A phenylalanine sits in the middle of our site, on a strand lying beside a leucine-rich helix, with charged side chains scattered around the rim. The site belongs to an Arm DNA-binding domain-containing protein from Enterobacterales.

Here is the target sequence: MTQYRQQNNKNDGITQRNTDVLTDKKLKSLKPEGKLYKLSDRDGLYVAVSKTGVISFRYDYRFNRCRDTITFGRYSDDGITLAEARNLLLEAKKLLNSGVSPASS

And here is the starting design, an 85-residue minibinder: GKKARRRAVRRYIRRLYPYMPQDASIAFAIQLKLAEKRGKELTLKRVRRIFRRAMRENPPPGYDEEAMEELAEELQAEEEEAEEQ

This is the structural model for those sequences.
Amino acid sequence: MTQYRQQNNKNDGITQRNTDVLTDKKLKSLKPEGKLYKLSDRDGLYVAVSKTGVISFRYDYRFNRCRDTITFGRYSDDGITLAEARNLLLEAKKLLNSGVSPASS
Amino acid sequence: GKKARRRAVRRYIRRLYPYMPQDASIAFAIQLKLAEKRGKELTLKRVRRIFRRAMRENPPPGYDEEAMEELAEELQAEEEEAEEQ
Repeated sequence: MTQYRQQNNKNDGITQRNTDVLTDKKLKSLKPEGKLYKLSDRDGLYVAVSKTGVISFRYDYRFNRCRDTITFGRYSDDGITLAEARNLLLEAKKLLNSGVSPASS
Repeated sequence: GKKARRRAVRRYIRRLYPYMPQDASIAFAIQLKLAEKRGKELTLKRVRRIFRRAMRENPPPGYDEEAMEELAEELQAEEEEAEEQ
């Protein structure tokens, strides 16, 4: 885990959603906030928490000057765990680096 | 038999990829791997379910969910017929 200090020059806590890595306890405690918000994990993985409280694992990347987002799945009973999301990110990065093969399955 | 069923599933997977943009195709591929790691058999129905979820969560511009569901259903039916032979 790389821990760069968010000691920046800004208001502490108000704009600071970029904290240490996520934990299951943290994820289970998340509440809807009236609009979508995001919390970072590591290696570019983050969660998005919707207005209704749906938590999804996402990764933002650039491809040919365009920014895109991959949604891996939800943190839910029928979804994926935090550990699985971290592993899926590694697999997704491999596919992105290789140019994505449709027959990879 | 079992080989025919597995071949039908692999062919179904291959036939679905051209309809997915890059983000959906990556999500689909990694979810297939996750299902296998969890010990789930990859049946035609499970693959279709994973495809629907990947596309809903990563929709291409102008995504028509109903049209995609019809397509996935048609391809599934074709593979089911081939499996029986």

Every structure and outcome I describe is a computed prediction, untested by experiment.

At the start, the binder's second helix laid Ile26, Ile30 and Leu34 across the target's hydrophobic patch, including that phenylalanine, Phe72. Binder Gln31, Arg38 and Asn58 hydrogen-bonded to the target's backbone. In each round, a script made replacements in the running best, which was initially this starting binder.

Round one tried Arg14Glu with Lys33Arg, and the call was that predicted binding was down. Arg33, on the binder's second helix, formed a salt bridge with target Glu91, but binder Ile30 lost its packing against that glutamate. On the first helix, position 14 gave up a faint touch of target Ala103. Either replacement could have been responsible.

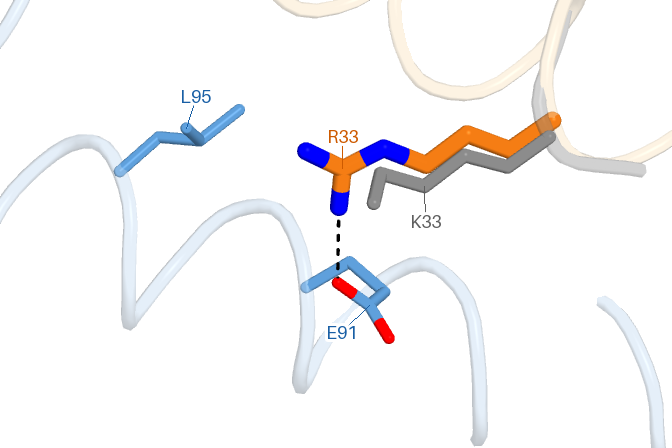
Lys33Arg is shown with the old side chain in gray, the new one in orange, and target Glu91 and Leu95 in blue. In every panel, a dashed line is a polar contact in that particular model; the text goes by what most predictions agree on, which may be fewer bonds.

With Arg14Met and Ile30Lys, in round two, the binder ranked far below the running best in predicted binding. It could not be placed reliably on the target. Ile30 had rested against target Phe72, Leu88 and Glu91, so I suspect the cost of burying a charge, although Arg14Met was not ruled out.

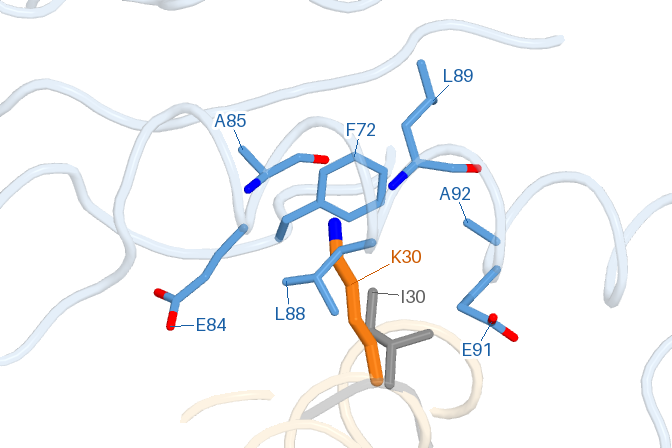
Ile30Lys is laid onto the earlier pose, among target Phe72, Leu88, Glu91 and Ala92.

In round three, Arg38His with Glu57Asp was modelled as a strongly affinity-reducing change. Arg38 had reached the backbone of target Gly79 and paired with target Glu84, whereas the shorter, largely neutral histidine held no lasting contact. Asp57, on the binder's third helix, kept target Thr71 and gained a salt bridge to Arg74. Binder Ile26 also slipped from target Ala92 and Leu96 toward Tyr61, suggesting that the second helix had shifted.

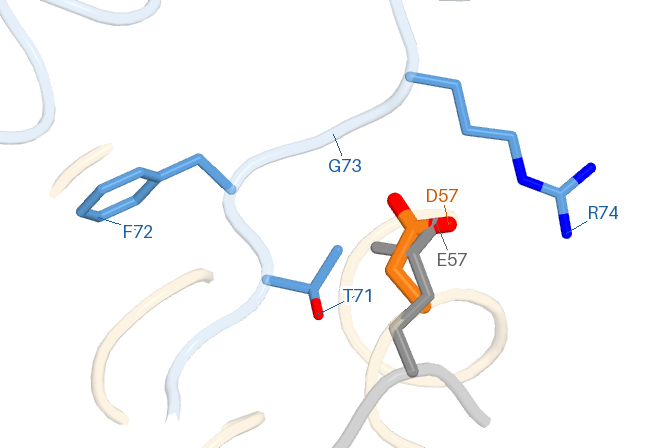
Glu57Asp appears beside the target strand from Thr71 to Arg74.

Round four brought Ile30Phe and Gln31Val, and computed binding went down sharply. No trustworthy complex emerged. A rigid ring at position 30 may have crowded the hydrophobic patch, and a valine side chain could not repeat the hydrogen bond from Gln31 to the backbone of target Phe72.

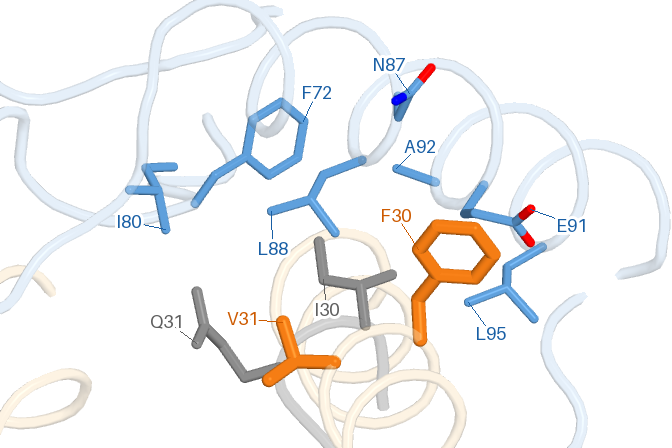
Ile30Phe and Gln31Val are overlaid on the earlier pose, near target Phe72, Ile80, Leu88 and Glu91.

In round five, the predicted affinity of Leu34Phe with Glu57Ile came out far behind the running best. Leu34 had fitted against target Ile80, Glu84 and Leu88, and Glu57 against target Thr71. The variant's placement was uncertain, so crowding by the larger phenylalanine was only one possible cause.

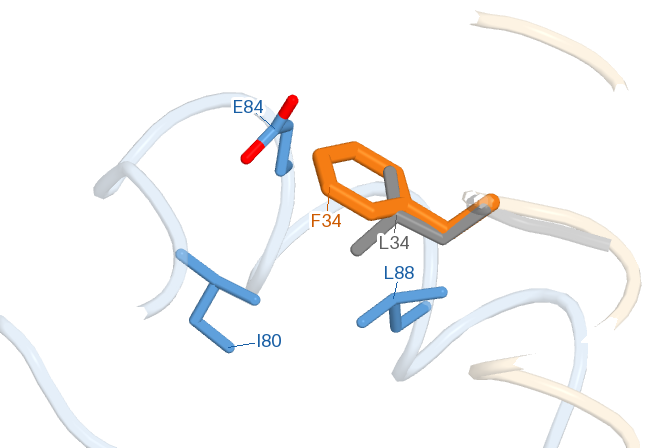
Leu34Phe is laid onto the earlier pose beside target Ile80, Glu84 and Leu88.

In round six, Leu34Val alone made the design a much poorer predicted binder. Again there was no dependable binding arrangement. Valine is hydrophobic too, but it is shorter and less comfortable in a helix, so leucine's reach toward target Ile80 and Leu88 probably mattered.

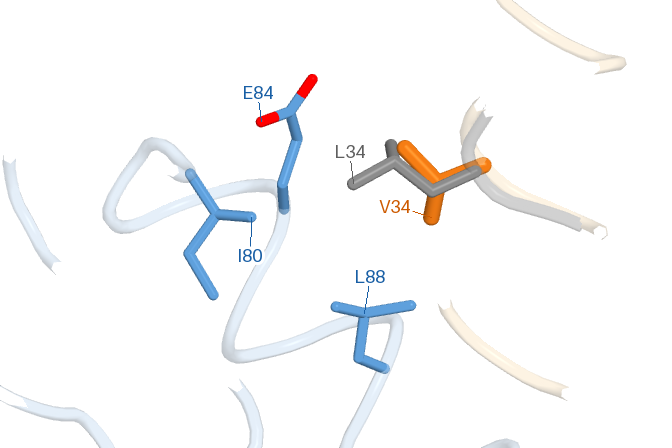
Leu34Val is overlaid on the earlier pose, facing target Ile80, Glu84 and Leu88.

For Ile26Asn, in round seven, the call was a steep fall in predicted binding. Ile26 had nestled among target Ile70, Ala92, Leu95 and Leu96, and the variant found no convincing position. Those nonpolar side chains offer an amide no hydrogen-bond partners, which plausibly explained the loss.

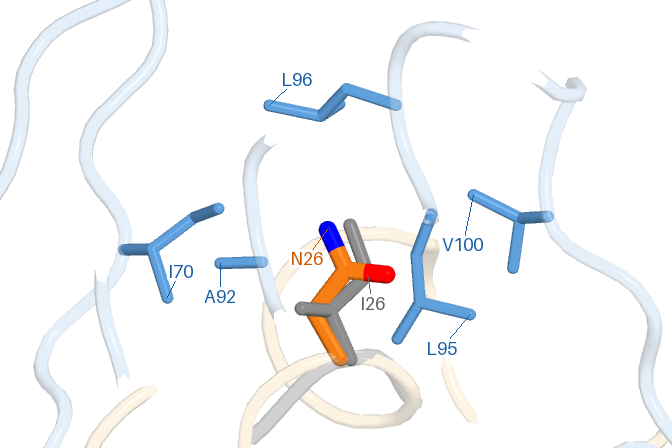
Ile26Asn is laid onto the earlier pose among target Ile70, Ala92, Leu95 and Leu96.

With Tyr17Leu and Gln22Met, round eight's binder was expected to rank alongside the running best. Position 17 traded target Pro102 for Ala103, Met22 turned a glancing contact with target Phe63 into packing, and binder Lys33 paired with target Glu91. These peripheral changes brought no net gain, and the starting design stayed.

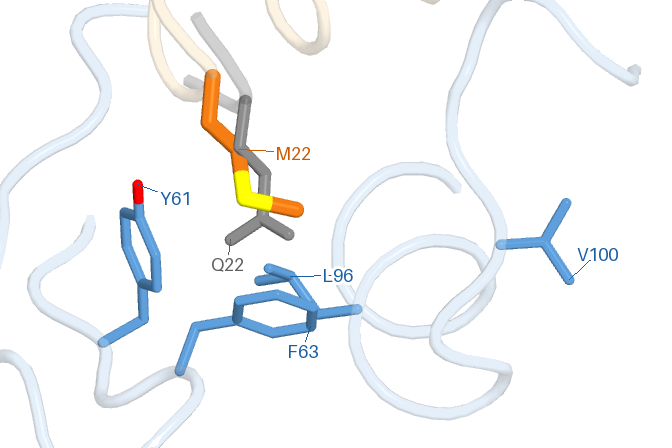
Gln22Met is shown with target Tyr61, Phe63, Leu96 and Val100.

In round nine, Asp23Glu with Gln31Arg was modelled as affinity-enhancing. Arg31 preserved the hydrogen bond to the backbone of target Phe72 and added packing and a salt bridge with target Asp78. The longer Glu23 kept target Ile70 and now leaned on Asp68, despite their like charges. Extra reach may have helped at either position, and both replacements were carried forward.

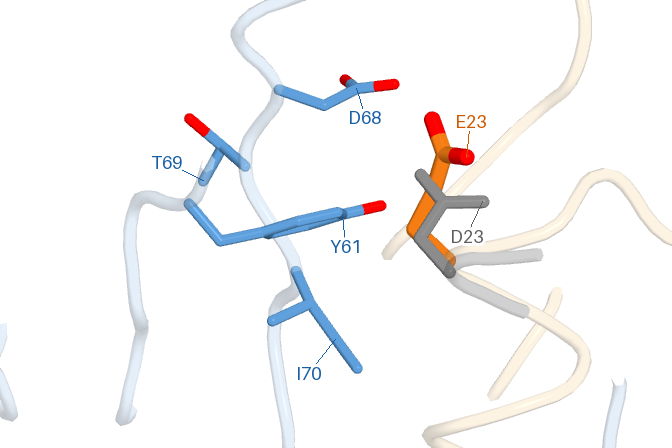
Asp23Glu is shown with target Tyr61, Asp68, Thr69 and Ile70.

Round ten paired Ala27Arg with Arg38Val, and predicted binding dropped a long way. The complex could not be modelled with confidence. Ala27 had just grazed target Ile70 and Thr71, perhaps leaving little room for arginine, while valine could not supply Arg38's polar links to target Gly79 and Glu84.

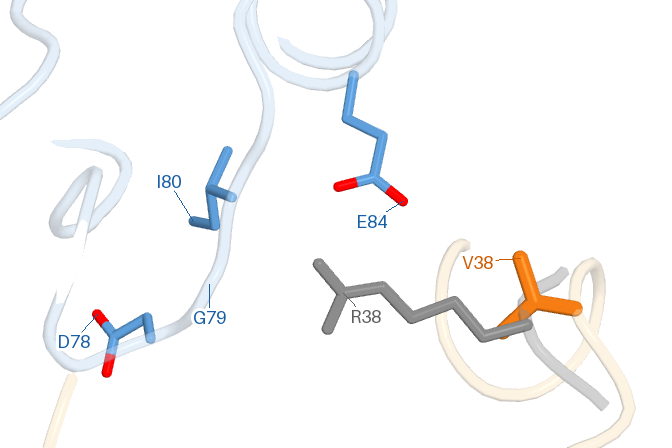
Arg38Val is overlaid on the earlier pose near target Asp78, Gly79, Ile80 and Glu84.

In round eleven, the computed affinity of Ile30Ala with Arg53Ile came out ahead. Ala30 kept target Glu91 but let go of Phe72, Leu88 and Ala92. Ile53, on the binder's third helix, replaced a salt bridge to target Asp78 with packing. Binder Arg31 moved from target Asp78 to Leu88, and binder Lys37 took over from Lys33 in pairing with Glu91. The helix may have resettled, but the contacts did not clearly explain the gain. Both replacements entered the running best.

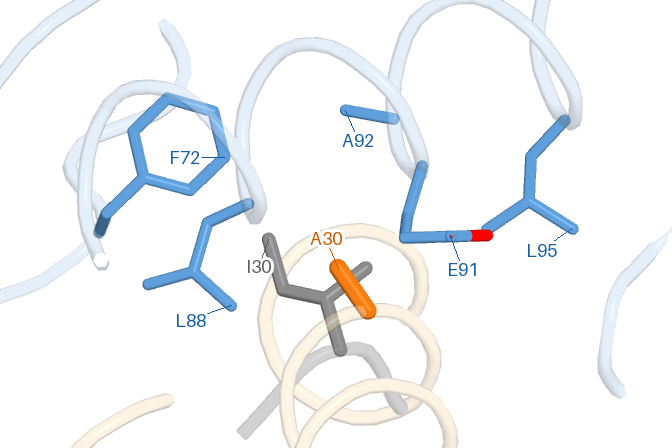
Ile30Ala faces target Phe72, Leu88, Glu91, Ala92 and Leu95.

In round twelve, Ala27Gly and Ala30Leu made a far poorer predicted binder than that new running best. Leu30 regained target Phe72 and Ala92, but Gly27 had no stable contact, binder Ile26 lost Ala92, and binder Glu23 lost target Ile70. Glycine may have loosened the helix, or leucine may have displaced its neighbours.

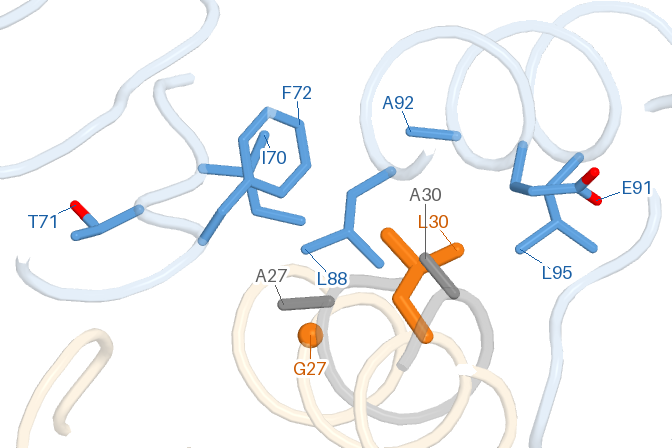
Ala30Leu and Ala27Gly are shown with target Ile70, Thr71, Phe72, Glu91 and Ala92.

For Glu23Val, in round thirteen, the call was that predicted binding was flat. Valine removed the like charge near target Asp68 and touched Tyr61, Asp68 and Thr69 as well as Ile70. The contacts did not explain why this brought no benefit, and glutamate stayed.

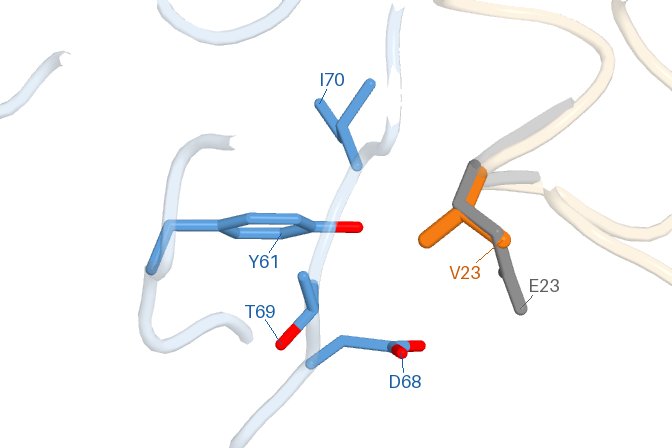
Glu23Val appears beside target Tyr61, Asp68, Thr69 and Ile70.

With Glu23Tyr, in round fourteen, the binder ranked above the running best in predicted binding. Tyrosine left target Ile70 to lie against Tyr61 and Asp68, and binder Arg38 recovered its hydrogen bond to target Gly79, though some contacts with the target helix lapsed. Since valine had also removed the charge, I would infer that the aromatic ring supplied the advantage. Tyr23 was carried forward.

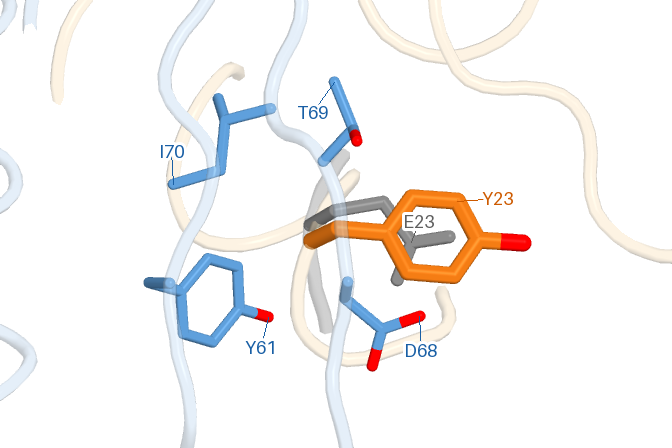
Glu23Tyr is shown with target Tyr61, Asp68, Thr69 and Ile70.

In round fifteen, Tyr23Lys with Glu57Arg was computed to reduce affinity. Lys23 made a salt bridge with target Asp68 but lost Tyr61. Arg57 paired with target Asp78, yet put a positive charge beside target Arg74, formerly the glutamate's partner. The new ion pairs apparently did not repay what was given up.

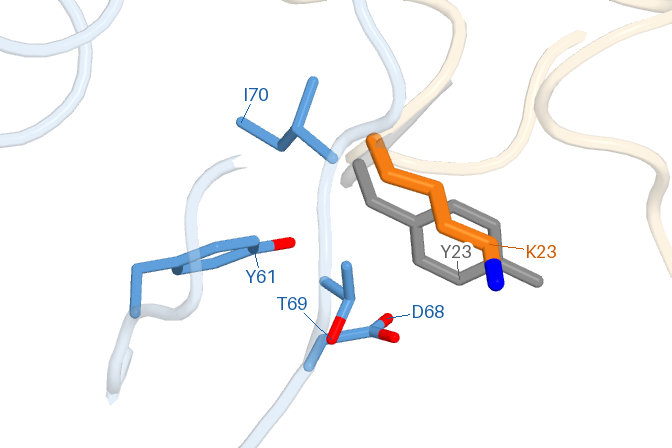
Tyr23Lys appears with target Tyr61, Asp68, Thr69 and Ile70.

Round sixteen tried Glu57Trp with Asn58Ser, and modelled binding went down steeply. Tryptophan still lay against target Arg74, but without the salt bridge or the contact with Thr71. In the adjoining binder loop, the shorter serine lost Asn58's packing and backbone hydrogen bond with target Thr71. Together they probably weakened the hold on that strand.

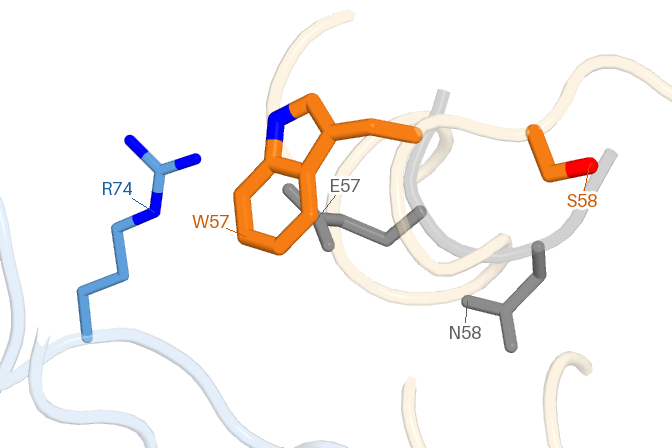
Glu57Trp and Asn58Ser are shown near target Arg74, with the old binder laid onto the new pose.

In round seventeen, the expected affinity of Tyr23Arg with Gln76Glu came out behind. Arg23 settled on target Thr69 and Ile70 instead of Tyr61 and Asp68. Position 76, on the binder's fourth helix, had no persistent target contact in either form, so losing the tyrosine was the likelier cause, though it was not isolated.

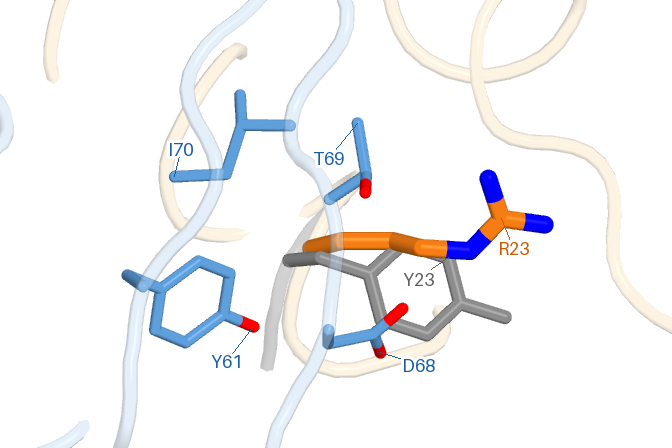
Tyr23Arg is drawn beside target Tyr61, Asp68, Thr69 and Ile70.

In round eighteen, Ala30Met gave a predicted binder equivalent to the running best. Alanine by then touched only target Leu88, and methionine added Phe72, Glu91 and Ala92. There was evidently room for a long, flexible side chain, but filling it brought no advantage, so alanine remained.

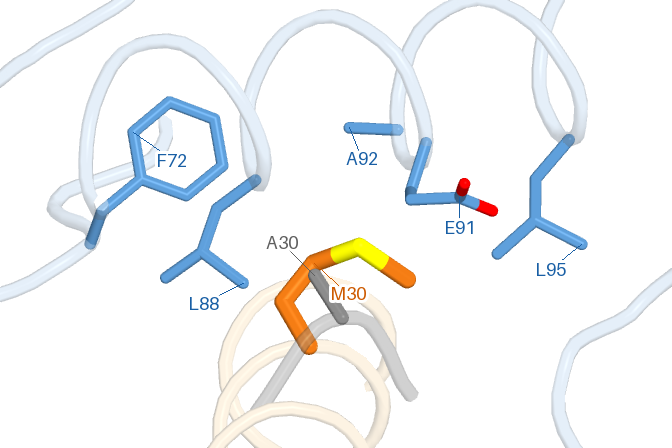
Ala30Met faces target Phe72, Leu88, Glu91, Ala92 and Leu95.

For Lys37Thr with Glu57His, in round nineteen, the call was about the same predicted binding. Lys37 had only brushed target Asn87, so threonine had little to lose. His57 stayed against target Thr71 and Arg74 without the salt bridge, suggesting that this ion pair was dispensable. Neither replacement was kept.

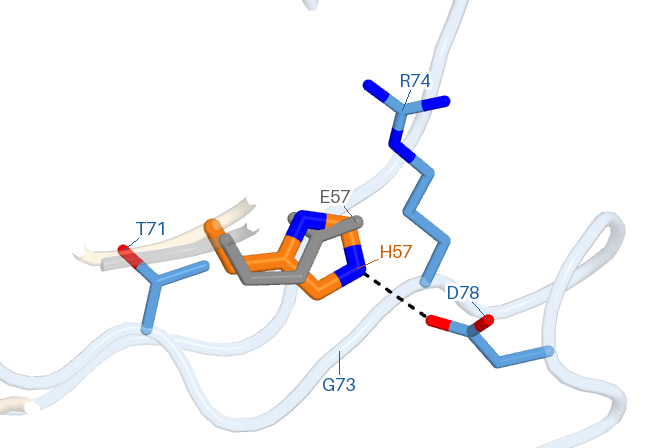
Glu57His is shown with target Thr71, Gly73, Arg74 and Asp78.

The overall best was therefore the design from round fourteen, differing from the start by Asp23Tyr, Ile30Ala, Gln31Arg and Arg53Ile. It ranked far above the start as a predicted binder, with a confidently modelled interface.

Here is its sequence: GKKARRRAVRRYIRRLYPYMPQYASIAFAARLKLAEKRGKELTLKRVRRIFRIAMRENPPPGYDEEAMEELAEELQAEEEEAEEQ

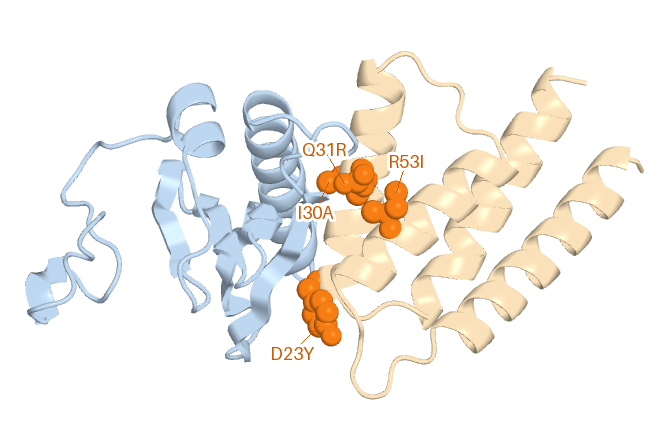
The final complex shows the target in pale blue and the binder in pale orange, with side chains that differ from the start as orange spheres.

So what does this target want? The predictions favored a binder helix with Ile26 against target Ile70, Ala92 and Leu96, and Leu34 against target Glu84 and Leu88. Between those hydrophobic anchors, alanine sufficed at position 30 and methionine was tolerated. At position 23 they favored tyrosine beside target Tyr61, the only gain traced to a single replacement.

Around that core, they favored polar side chains able to reach the target's backbone: binder Arg31 to Phe72, Asn58 to Thr71, and Arg38 to Gly79, with a salt bridge to target Glu84 as well. That evidence, like the case for binder Ile53, came from paired replacements. Binder position 57 appeared to accept glutamate or histidine against target Thr71 and Arg74.

The predictions argued most directly against asparagine at binder position 26 and valine at 34. With less certainty, they argued against lysine at 30, phenylalanine at 30 or 34, glycine or arginine at 27, a positive charge in place of Tyr23, and any replacement whose side chain could no longer make those hydrogen bonds to the target's backbone.